# Mutating a nanobody against a Variovorax response regulator

The target was a response regulator from an unclassified Variovorax, possibly just one domain of it.

Target sequence: MNRATFVVEDIQVIRDELMPSMVELANARLVGFADNEADAVDWFHDHANVWDDAVIDLFYPHGTGLGVLAALVGRSFDQRAIVLTNYCTESMRARCSALGADAIFDKSTQLDGFFAYLRRTVR

Starting nanobody, numbered sequentially along the chain: EVQLVESGGGLVQAGGSLRLFCAASGFTSSRPNAAWLRQAPGKRREWVALITSGGETYYADSVKDRFTISRDNAKNTVSLQMNSLKPEDTAIYFCARVRDGERPLWGQGTQVTVSS

The two are predicted to dock like this:
Amino acid sequence: MNRATFVVEDIQVIRDELMPSMVELANARLVGFADNEADAVDWFHDHANVWDDAVIDLFYPHGTGLGVLAALVGRSFDQRAIVLTNYCTESMRARCSALGADAIFDKSTQLDGFFAYLRRTVR
Amino acid sequence: EVQLVESGGGLVQAGGSLRLFCAASGFTSSRPNAAWLRQAPGKRREWVALITSGGETYYADSVKDRFTISRDNAKNTVSLQMNSLKPEDTAIYFCARVRDGERPLWGQGTQVTVSS
Repeated sequence: MNRATFVVEDIQVIRDELMPSMVELANARLVGFADNEADAVDWFHDHANVWDDAVIDLFYPHGTGLGVLAALVGRSFDQRAIVLTNYCTESMRARCSALGADAIFDKSTQLDGFFAYLRRTVR
Repeated sequence: EVQLVESGGGLVQAGGSLRLFCAASGFTSSRPNAAWLRQAPGKRREWVALITSGGETYYADSVKDRFTISRDNAKNTVSLQMNSLKPEDTAIYFCARVRDGERPLWGQGTQVTVSS
């Protein structure tokens, strides 16, 4: 089952590596991306029914990804908010959890786990 | 079913203060992660403050140094002290509380209106 996936990532080089890998390794169906919080929040507001997974980088310390998570509170139970970031400290995990993230993965050490999670169906 | 009830909202003049409370029934954890969010008319929901199970606090830039989140484990409540209120703080304020690995529970919200 190809899950409709939207990516929030500000760095083009990372998008260019990550997004094809998500298609190849996790069978994701990419529906778009945003490179900043405001555009991401607007997209989710305007497209509530057309996505299954949100993959969100965080921009510490200004909290750009945290604002996206806050906007996704109240989403459908079938919609996942997945954080993928280089700032995967215990504190950041707690902050993301408080804002309703379904999972958080470290970009540098947990990519295999991220792709495995992304392939799973929602249960 | 666990429910969260926010309270303490009201009408206040700019420069004033309010304290919001978030009470939960049915929660067995004494120290869940918690957050306050708000939504102004015609605006997107935004996060305001959060407190981790370990007691660390974080604030959005727009409220830093004016708002304080705290937790009372004996009363199973989370509160938000709001000082130096501005008209732009006018919003419905929602409490979210979460156990690890679960989605947050949140309530119907409490209205805060700050007049100039």

All structures, and every verdict on stronger, weaker or unchanged binding, were computed rather than measured.

## Trial 1: Arg103→Asp

For binding to the target, Arg103→Asp was predicted to be severely detrimental. In the binder's CDR3, Arg103 had lain against target Arg75 and Phe77, hydrogen-bonded to the backbone of Ser76, Phe77 and Gln79, and formed a salt bridge with Asp102. The variant could not be placed reliably. Aspartate cannot donate those hydrogen bonds, and it may have repelled target Asp102.

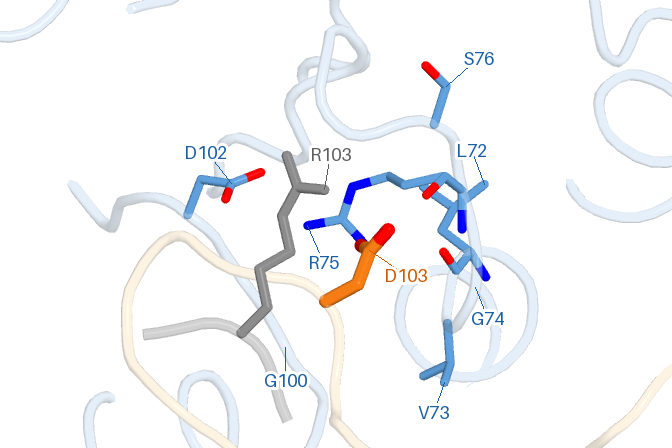
Arg103→Asp overlaid on the earlier pose, with the old side chain gray, the new one orange, and target residues including Arg75, Ser76 and Asp102 blue. The close-ups each come from a single predicted structure, whose polar contacts are dashed; the description keeps to bonds found in a majority of the models.

## Trial 2: Arg103→Val

Engineered into the starting design, Arg103→Val greatly loosened predicted binding. No dependable complex emerged. Valine removed the positive charge near target Arg75, but any relief was probably outweighed by losing the backbone hydrogen bonds and the salt bridge.

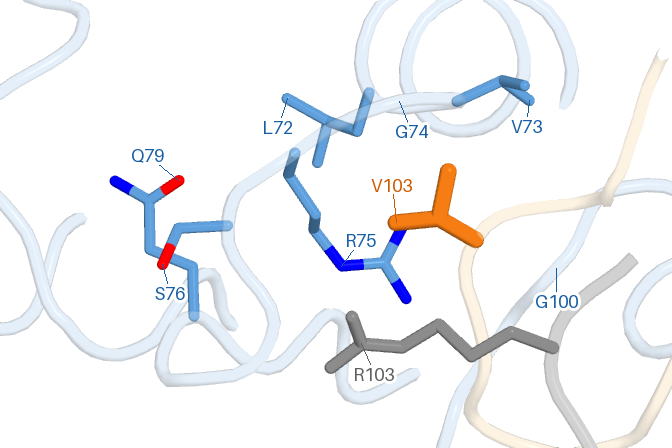
Arg103→Val overlaid on the earlier pose, near target Arg75, Ser76 and Gln79.

## Trial 3: Ala35→Glu

Binding was modelled for Ala35→Glu, which hurt it badly. Ala35, in the binder's CDR1, had only grazed target Ala98 and Leu99, and the variant's placement was uncertain. A longer, charged side chain may have lacked both room and water beside these nonpolar residues.

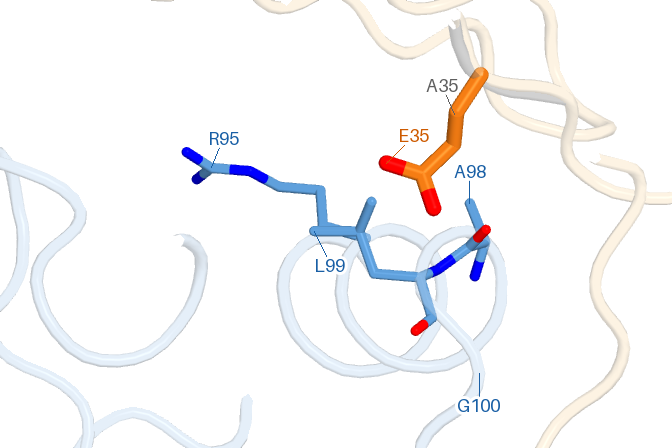
Ala35→Glu overlaid on the earlier pose, near target Arg95, Ala98 and Leu99.

## Trial 4: Arg103→Gln

Relative to the starting design, Arg103→Gln seemed in the model to strongly disfavor complex formation. Glutamine can donate hydrogen bonds, yet it gave no trustworthy binding geometry either. The target loop and Asp102 apparently called for arginine's reach, charge or multiple donors.

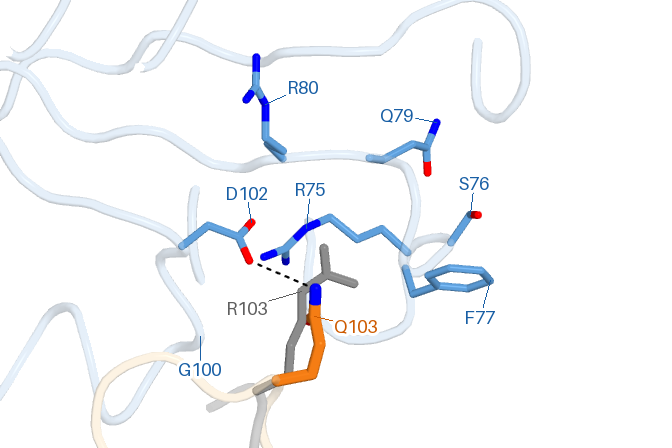
Arg103→Gln beside target Ser76, Phe77, Gln79 and Asp102.

## Trial 5: Leu50→Val

The Leu50→Val variant was expected to bind about as strongly as the starting design. In the binder's CDR2, leucine had touched target Arg95 and Leu99, whereas valine met Arg95 and Ala98. Binder Trp47 also lost contact with target Ala70. The smaller side chain seemed to rearrange nonpolar contacts without net gain, and it was not kept.

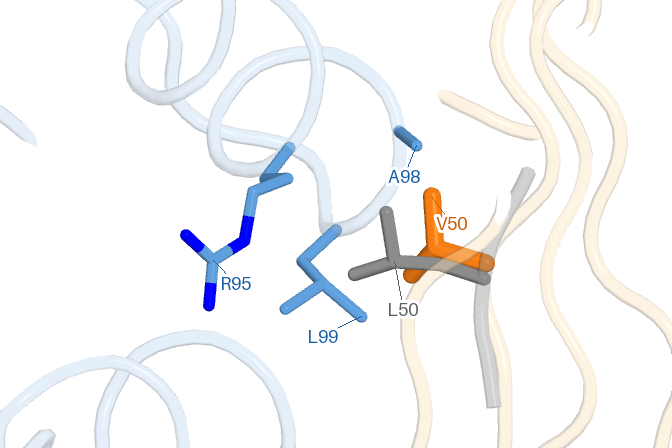
Leu50→Val facing target Arg95, Ala98 and Leu99.

## Trial 6: Leu50→Ile

With Leu50→Ile, predicted binding improved over the starting design. Isoleucine kept leucine's partners, target Arg95 and Leu99, while binder Leu37 lost contact with target Val73. These contacts did not explain the gain, though the different branching may have fitted the helix better. This became the best design so far.

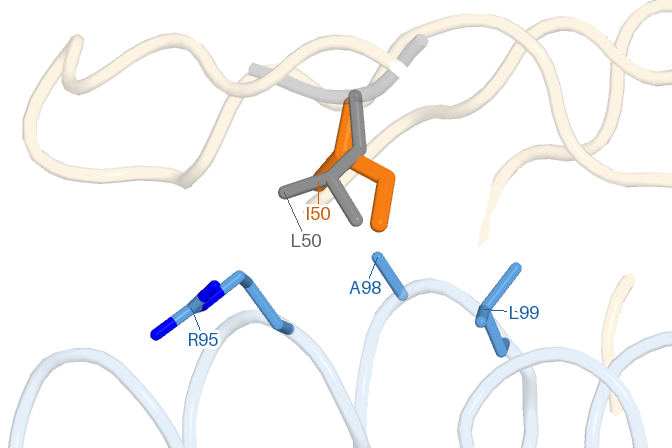
Leu50→Ile facing target Arg95, Ala98 and Leu99.

## Trial 7: Val98→Leu

For binding, Val98→Leu was computed to be detrimental in the Ile50 design. Valine, in the binder's CDR3, had rested on target Ala98, and leucine met target Ser97 instead. Extra nonpolar bulk may have been a poor match for this end of the helix.

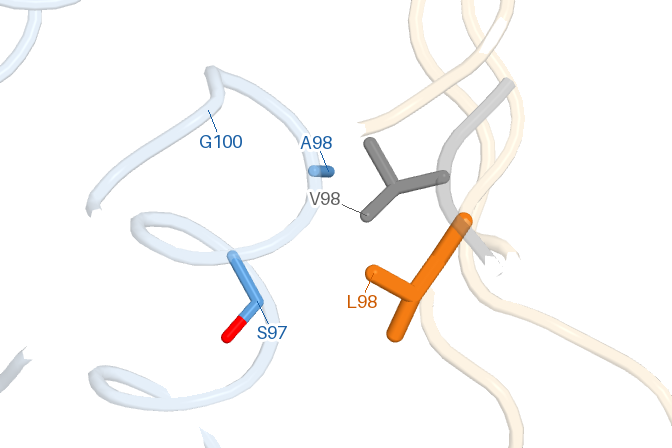
Val98→Leu near target Ser97, Ala98 and Gly100.

## Trial 8: Val98→Ile

Introduced into the best design so far, Val98→Ile loosened modelled binding. Isoleucine retained valine's contact with target Ala98, so no lost partner accounted for the decline. As with leucine, a larger hydrocarbon seemed unhelpful, and valine stayed.

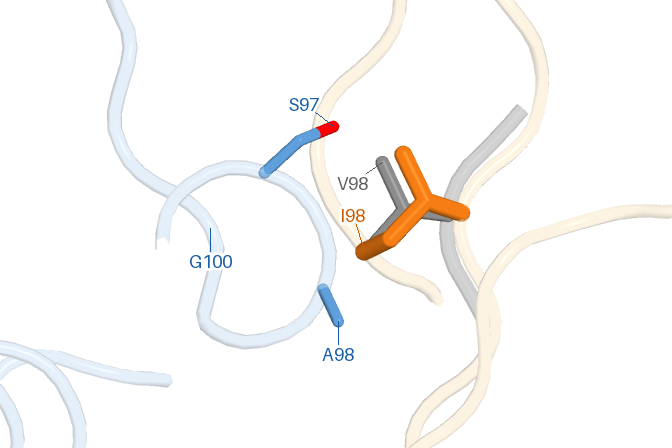
Val98→Ile near target Ser97, Ala98 and Gly100.

## Trial 9: Arg103→Asp

Binding was computed again for Arg103→Asp, now alongside Ile50, and the mutation hurt it severely. Once more the binder could not be positioned with confidence. The gain at position 50 evidently could not replace arginine's bonds to the target loop and Asp102.

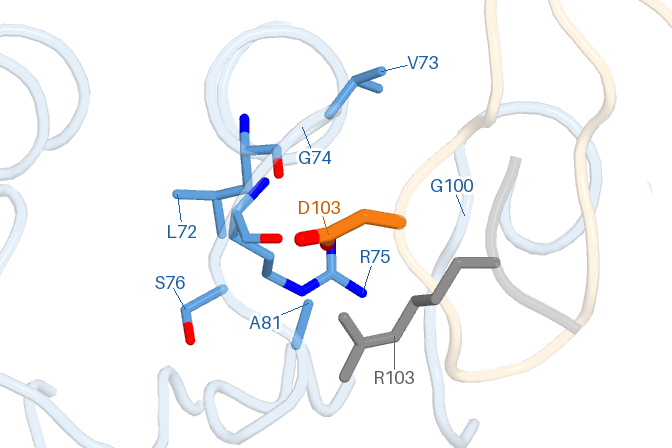
Arg103→Asp overlaid on the earlier pose, near target Val73, Arg75 and Ser76.

## Trial 10: Tyr58→Phe

Relative to the best design so far, Tyr58→Phe was predicted to favor complex formation. Tyrosine, in the binder's CDR2, had hydrogen-bonded to target Ser91 and leaned against Arg95. Phenylalanine kept only the Arg95 contact. Perhaps the hydrogen bond had not repaid the cost of taking the hydroxyl out of water. Phe58 was carried forward with Ile50.

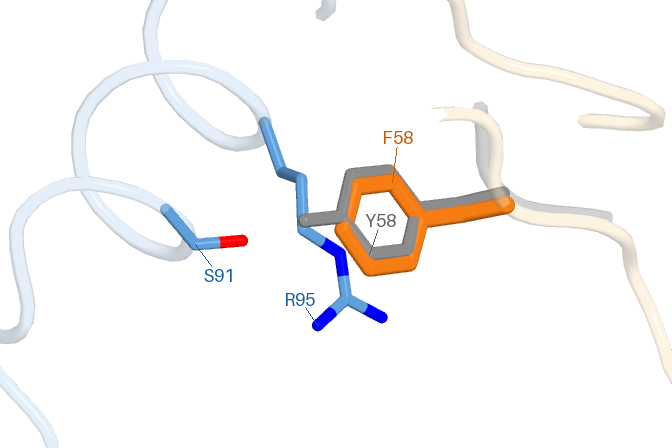
Tyr58→Phe beside target Ser91 and Arg95.

## Trial 11: Val98→Thr

The Val98→Thr variant was expected to bind more strongly than the best design so far. The side chain's contact moved from target Ala98 to Ser97. Leucine had made the same switch and fared worse, so the benefit more likely came from placing a polar group there at valine's size, although no new hydrogen bond appeared. Thr98 joined Ile50 and Phe58.

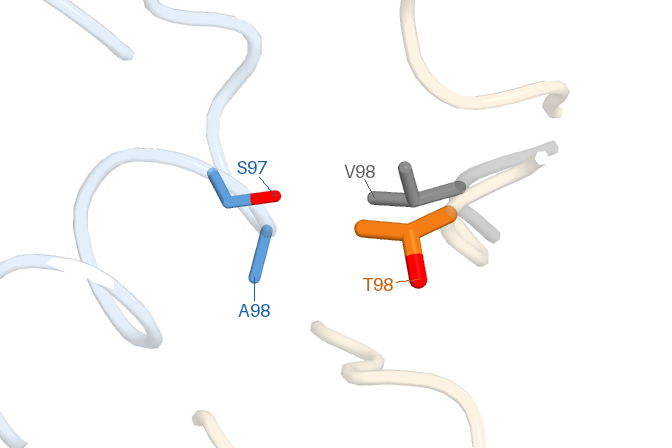
Val98→Thr beside target Ser97 and Ala98.

## Trial 12: Ala34→Leu

With Ala34→Leu, predicted binding deteriorated sharply from the best design so far. Both residues at this CDR1 position merely brushed target Ala98. Elsewhere, binder Leu37 lost contact with target Ala70, and binder Thr98 with target Ser97. The added bulk may have disturbed the nanobody's own packing and thereby its binding face.

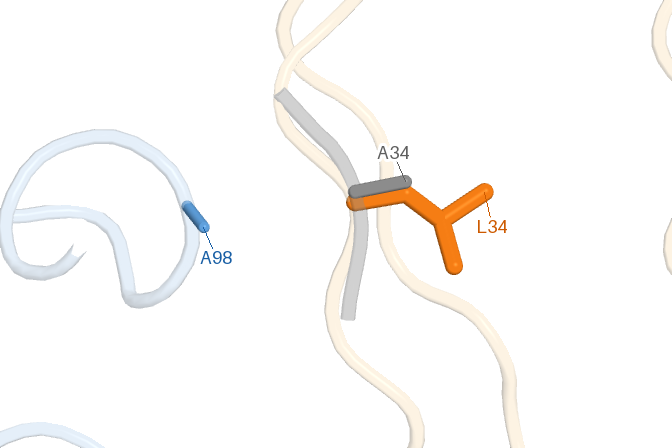
Ala34→Leu near target Ala98.

## Trial 13: Asn33→Tyr

For binding, Asn33→Tyr was predicted to be highly detrimental. In the best design so far, this CDR1 asparagine sat against target Ala94 and Ala98, whereas tyrosine met Ser97 and Ala98. Binder Glu56 lost its hydrogen bond to target Ser91, and binder Thr98 lost contact with target Ser97. The ring may have crowded other binder residues away from the helix.

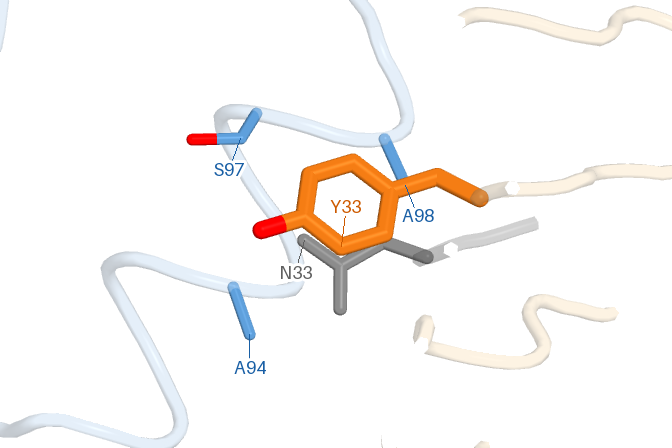
Asn33→Tyr against target Ala94, Ser97 and Ala98.

## Trial 14: Pro104→Tyr

Built into the best design so far, Pro104→Tyr loosened computed binding. The CDR3 proline had touched target Gly100. Tyrosine also reached target Val73 and Leu99 and hydrogen-bonded to the backbone of Ala98, a residue that binder Ala35 now contacted more fully. However, binder Arg103 parted from target Arg75 and lost its hydrogen bond to the Ser76 backbone. Disturbing that arginine, or giving up proline's rigidity, probably cost more than the new contacts returned.

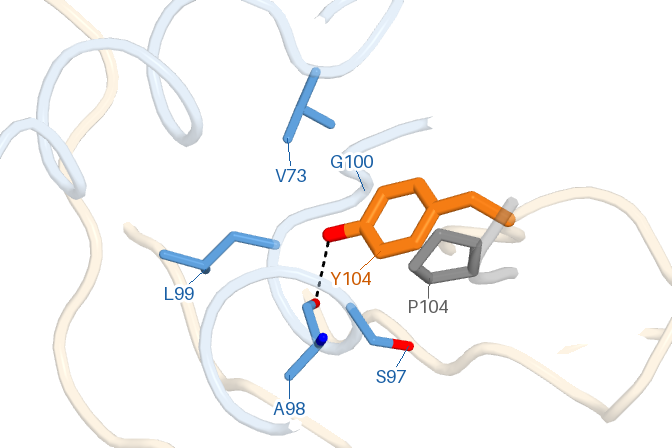
Pro104→Tyr among target Val73, Ala98, Leu99 and Gly100.

## Trial 15: Ala96→Tyr

Binding was modelled for Ala96→Tyr, which hurt it relative to the best design so far. The CDR3 alanine had scarcely reached target Ala98, while tyrosine pressed against Val73, Ala98, Leu99 and Gly100. Binder Thr98 lost contact with target Ser97, suggesting that the ring acted as a wedge.

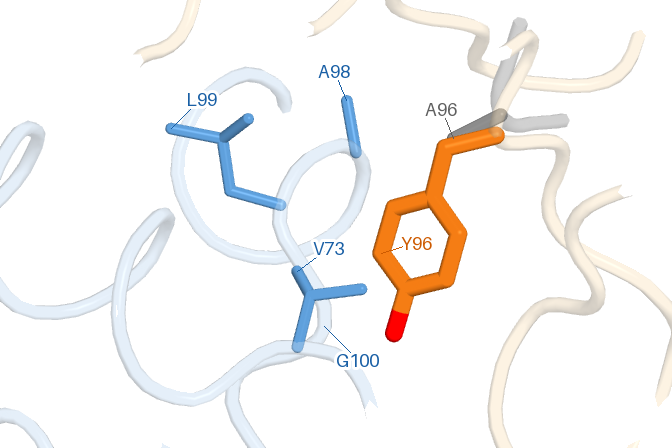
Ala96→Tyr among target Val73, Ala98, Leu99 and Gly100.

## Trial 16: Thr98→Tyr

Relative to the best design so far, Thr98→Tyr seemed to leave predicted complex formation about the same. Threonine's contact with target Ser97 gave way to a hydrogen bond with the backbone of target Ala98, and the binder shifted. Binder Ala35, Leu37 and Trp47 gained contacts with target Val73, Gly74 and Ala71, respectively, while binder Asn33, Leu37 and Arg44 lost theirs with target Ala94, Ala70 and Val41. Gains and losses apparently cancelled, and Thr98 stayed.

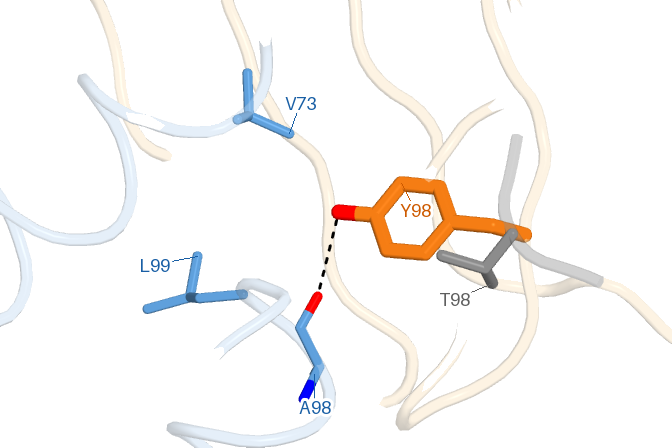
Thr98→Tyr near target Val73, Ala98 and Leu99, with the old binder overlaid on the new pose.

## Trial 17: Phe58→Glu

With Phe58→Glu, predicted binding deteriorated from the best design so far. Glutamate kept the contact with target Arg95 and added a salt bridge to it, but binder Trp106 lost contact with target Gly74. A nonpolar ring along the arginine may have been worth more than a charge pair competing with water. Phe58 was retained.

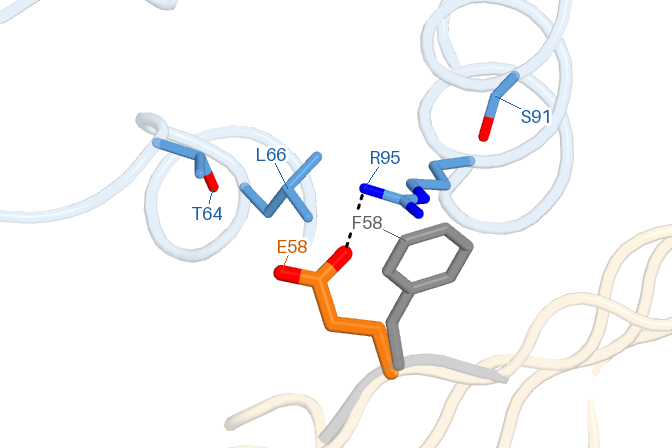
Phe58→Glu near target Leu66, Ser91 and Arg95.

## What this target wants from a binder

The best design overall carried Leu50→Ile/Tyr58→Phe/Val98→Thr. It was predicted to bind far better than the start, with a confidently modelled interface.

Final sequence: EVQLVESGGGLVQAGGSLRLFCAASGFTSSRPNAAWLRQAPGKRREWVAIITSGGETFYADSVKDRFTISRDNAKNTVSLQMNSLKPEDTAIYFCARTRDGERPLWGQGTQVTVSS

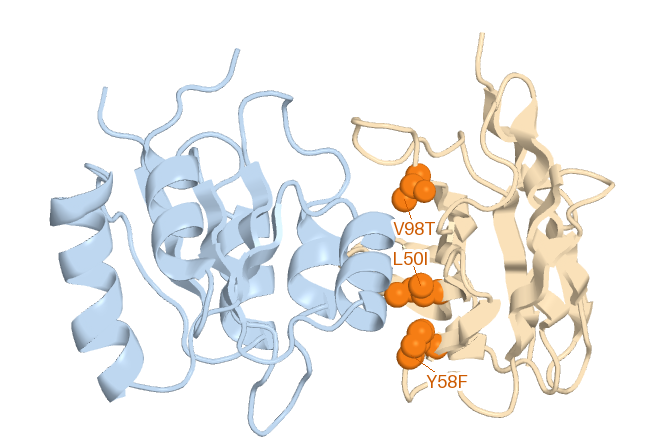
The final complex, with the target pale blue, the binder pale orange and the side chains that differ from the start as orange spheres.

The predictions strongly favored arginine at binder position 103, where it engaged the target's loop backbone and Asp102. Aspartate, valine and glutamine all fared far worse. Along the target helix bearing Arg95, they favored isoleucine at binder position 50, a nonpolar aromatic ring at 58 and a small polar threonine at 98, where tyrosine did about as well in a shifted pose.

Several unmutated binder residues also carried the modelled interface, though their preferences went untested. Leu37, Trp47 and Trp106 covered a largely nonpolar patch of target Leu66, Ala70, Val73, Gly74 and Leu99. Binder Arg44 paired with target Asp42 and His45, while binder Arg45 and Glu56 hydrogen-bonded to the target's Val73 backbone and Ser91, respectively.

The predictions disfavored acidic residues at binder positions 35, 58 and 103, larger aliphatic side chains at 98, and bulky replacements for Asn33, Ala34, Ala96 or Pro104. At those last four positions they favored keeping compact residues, even where a larger one reached more of the target.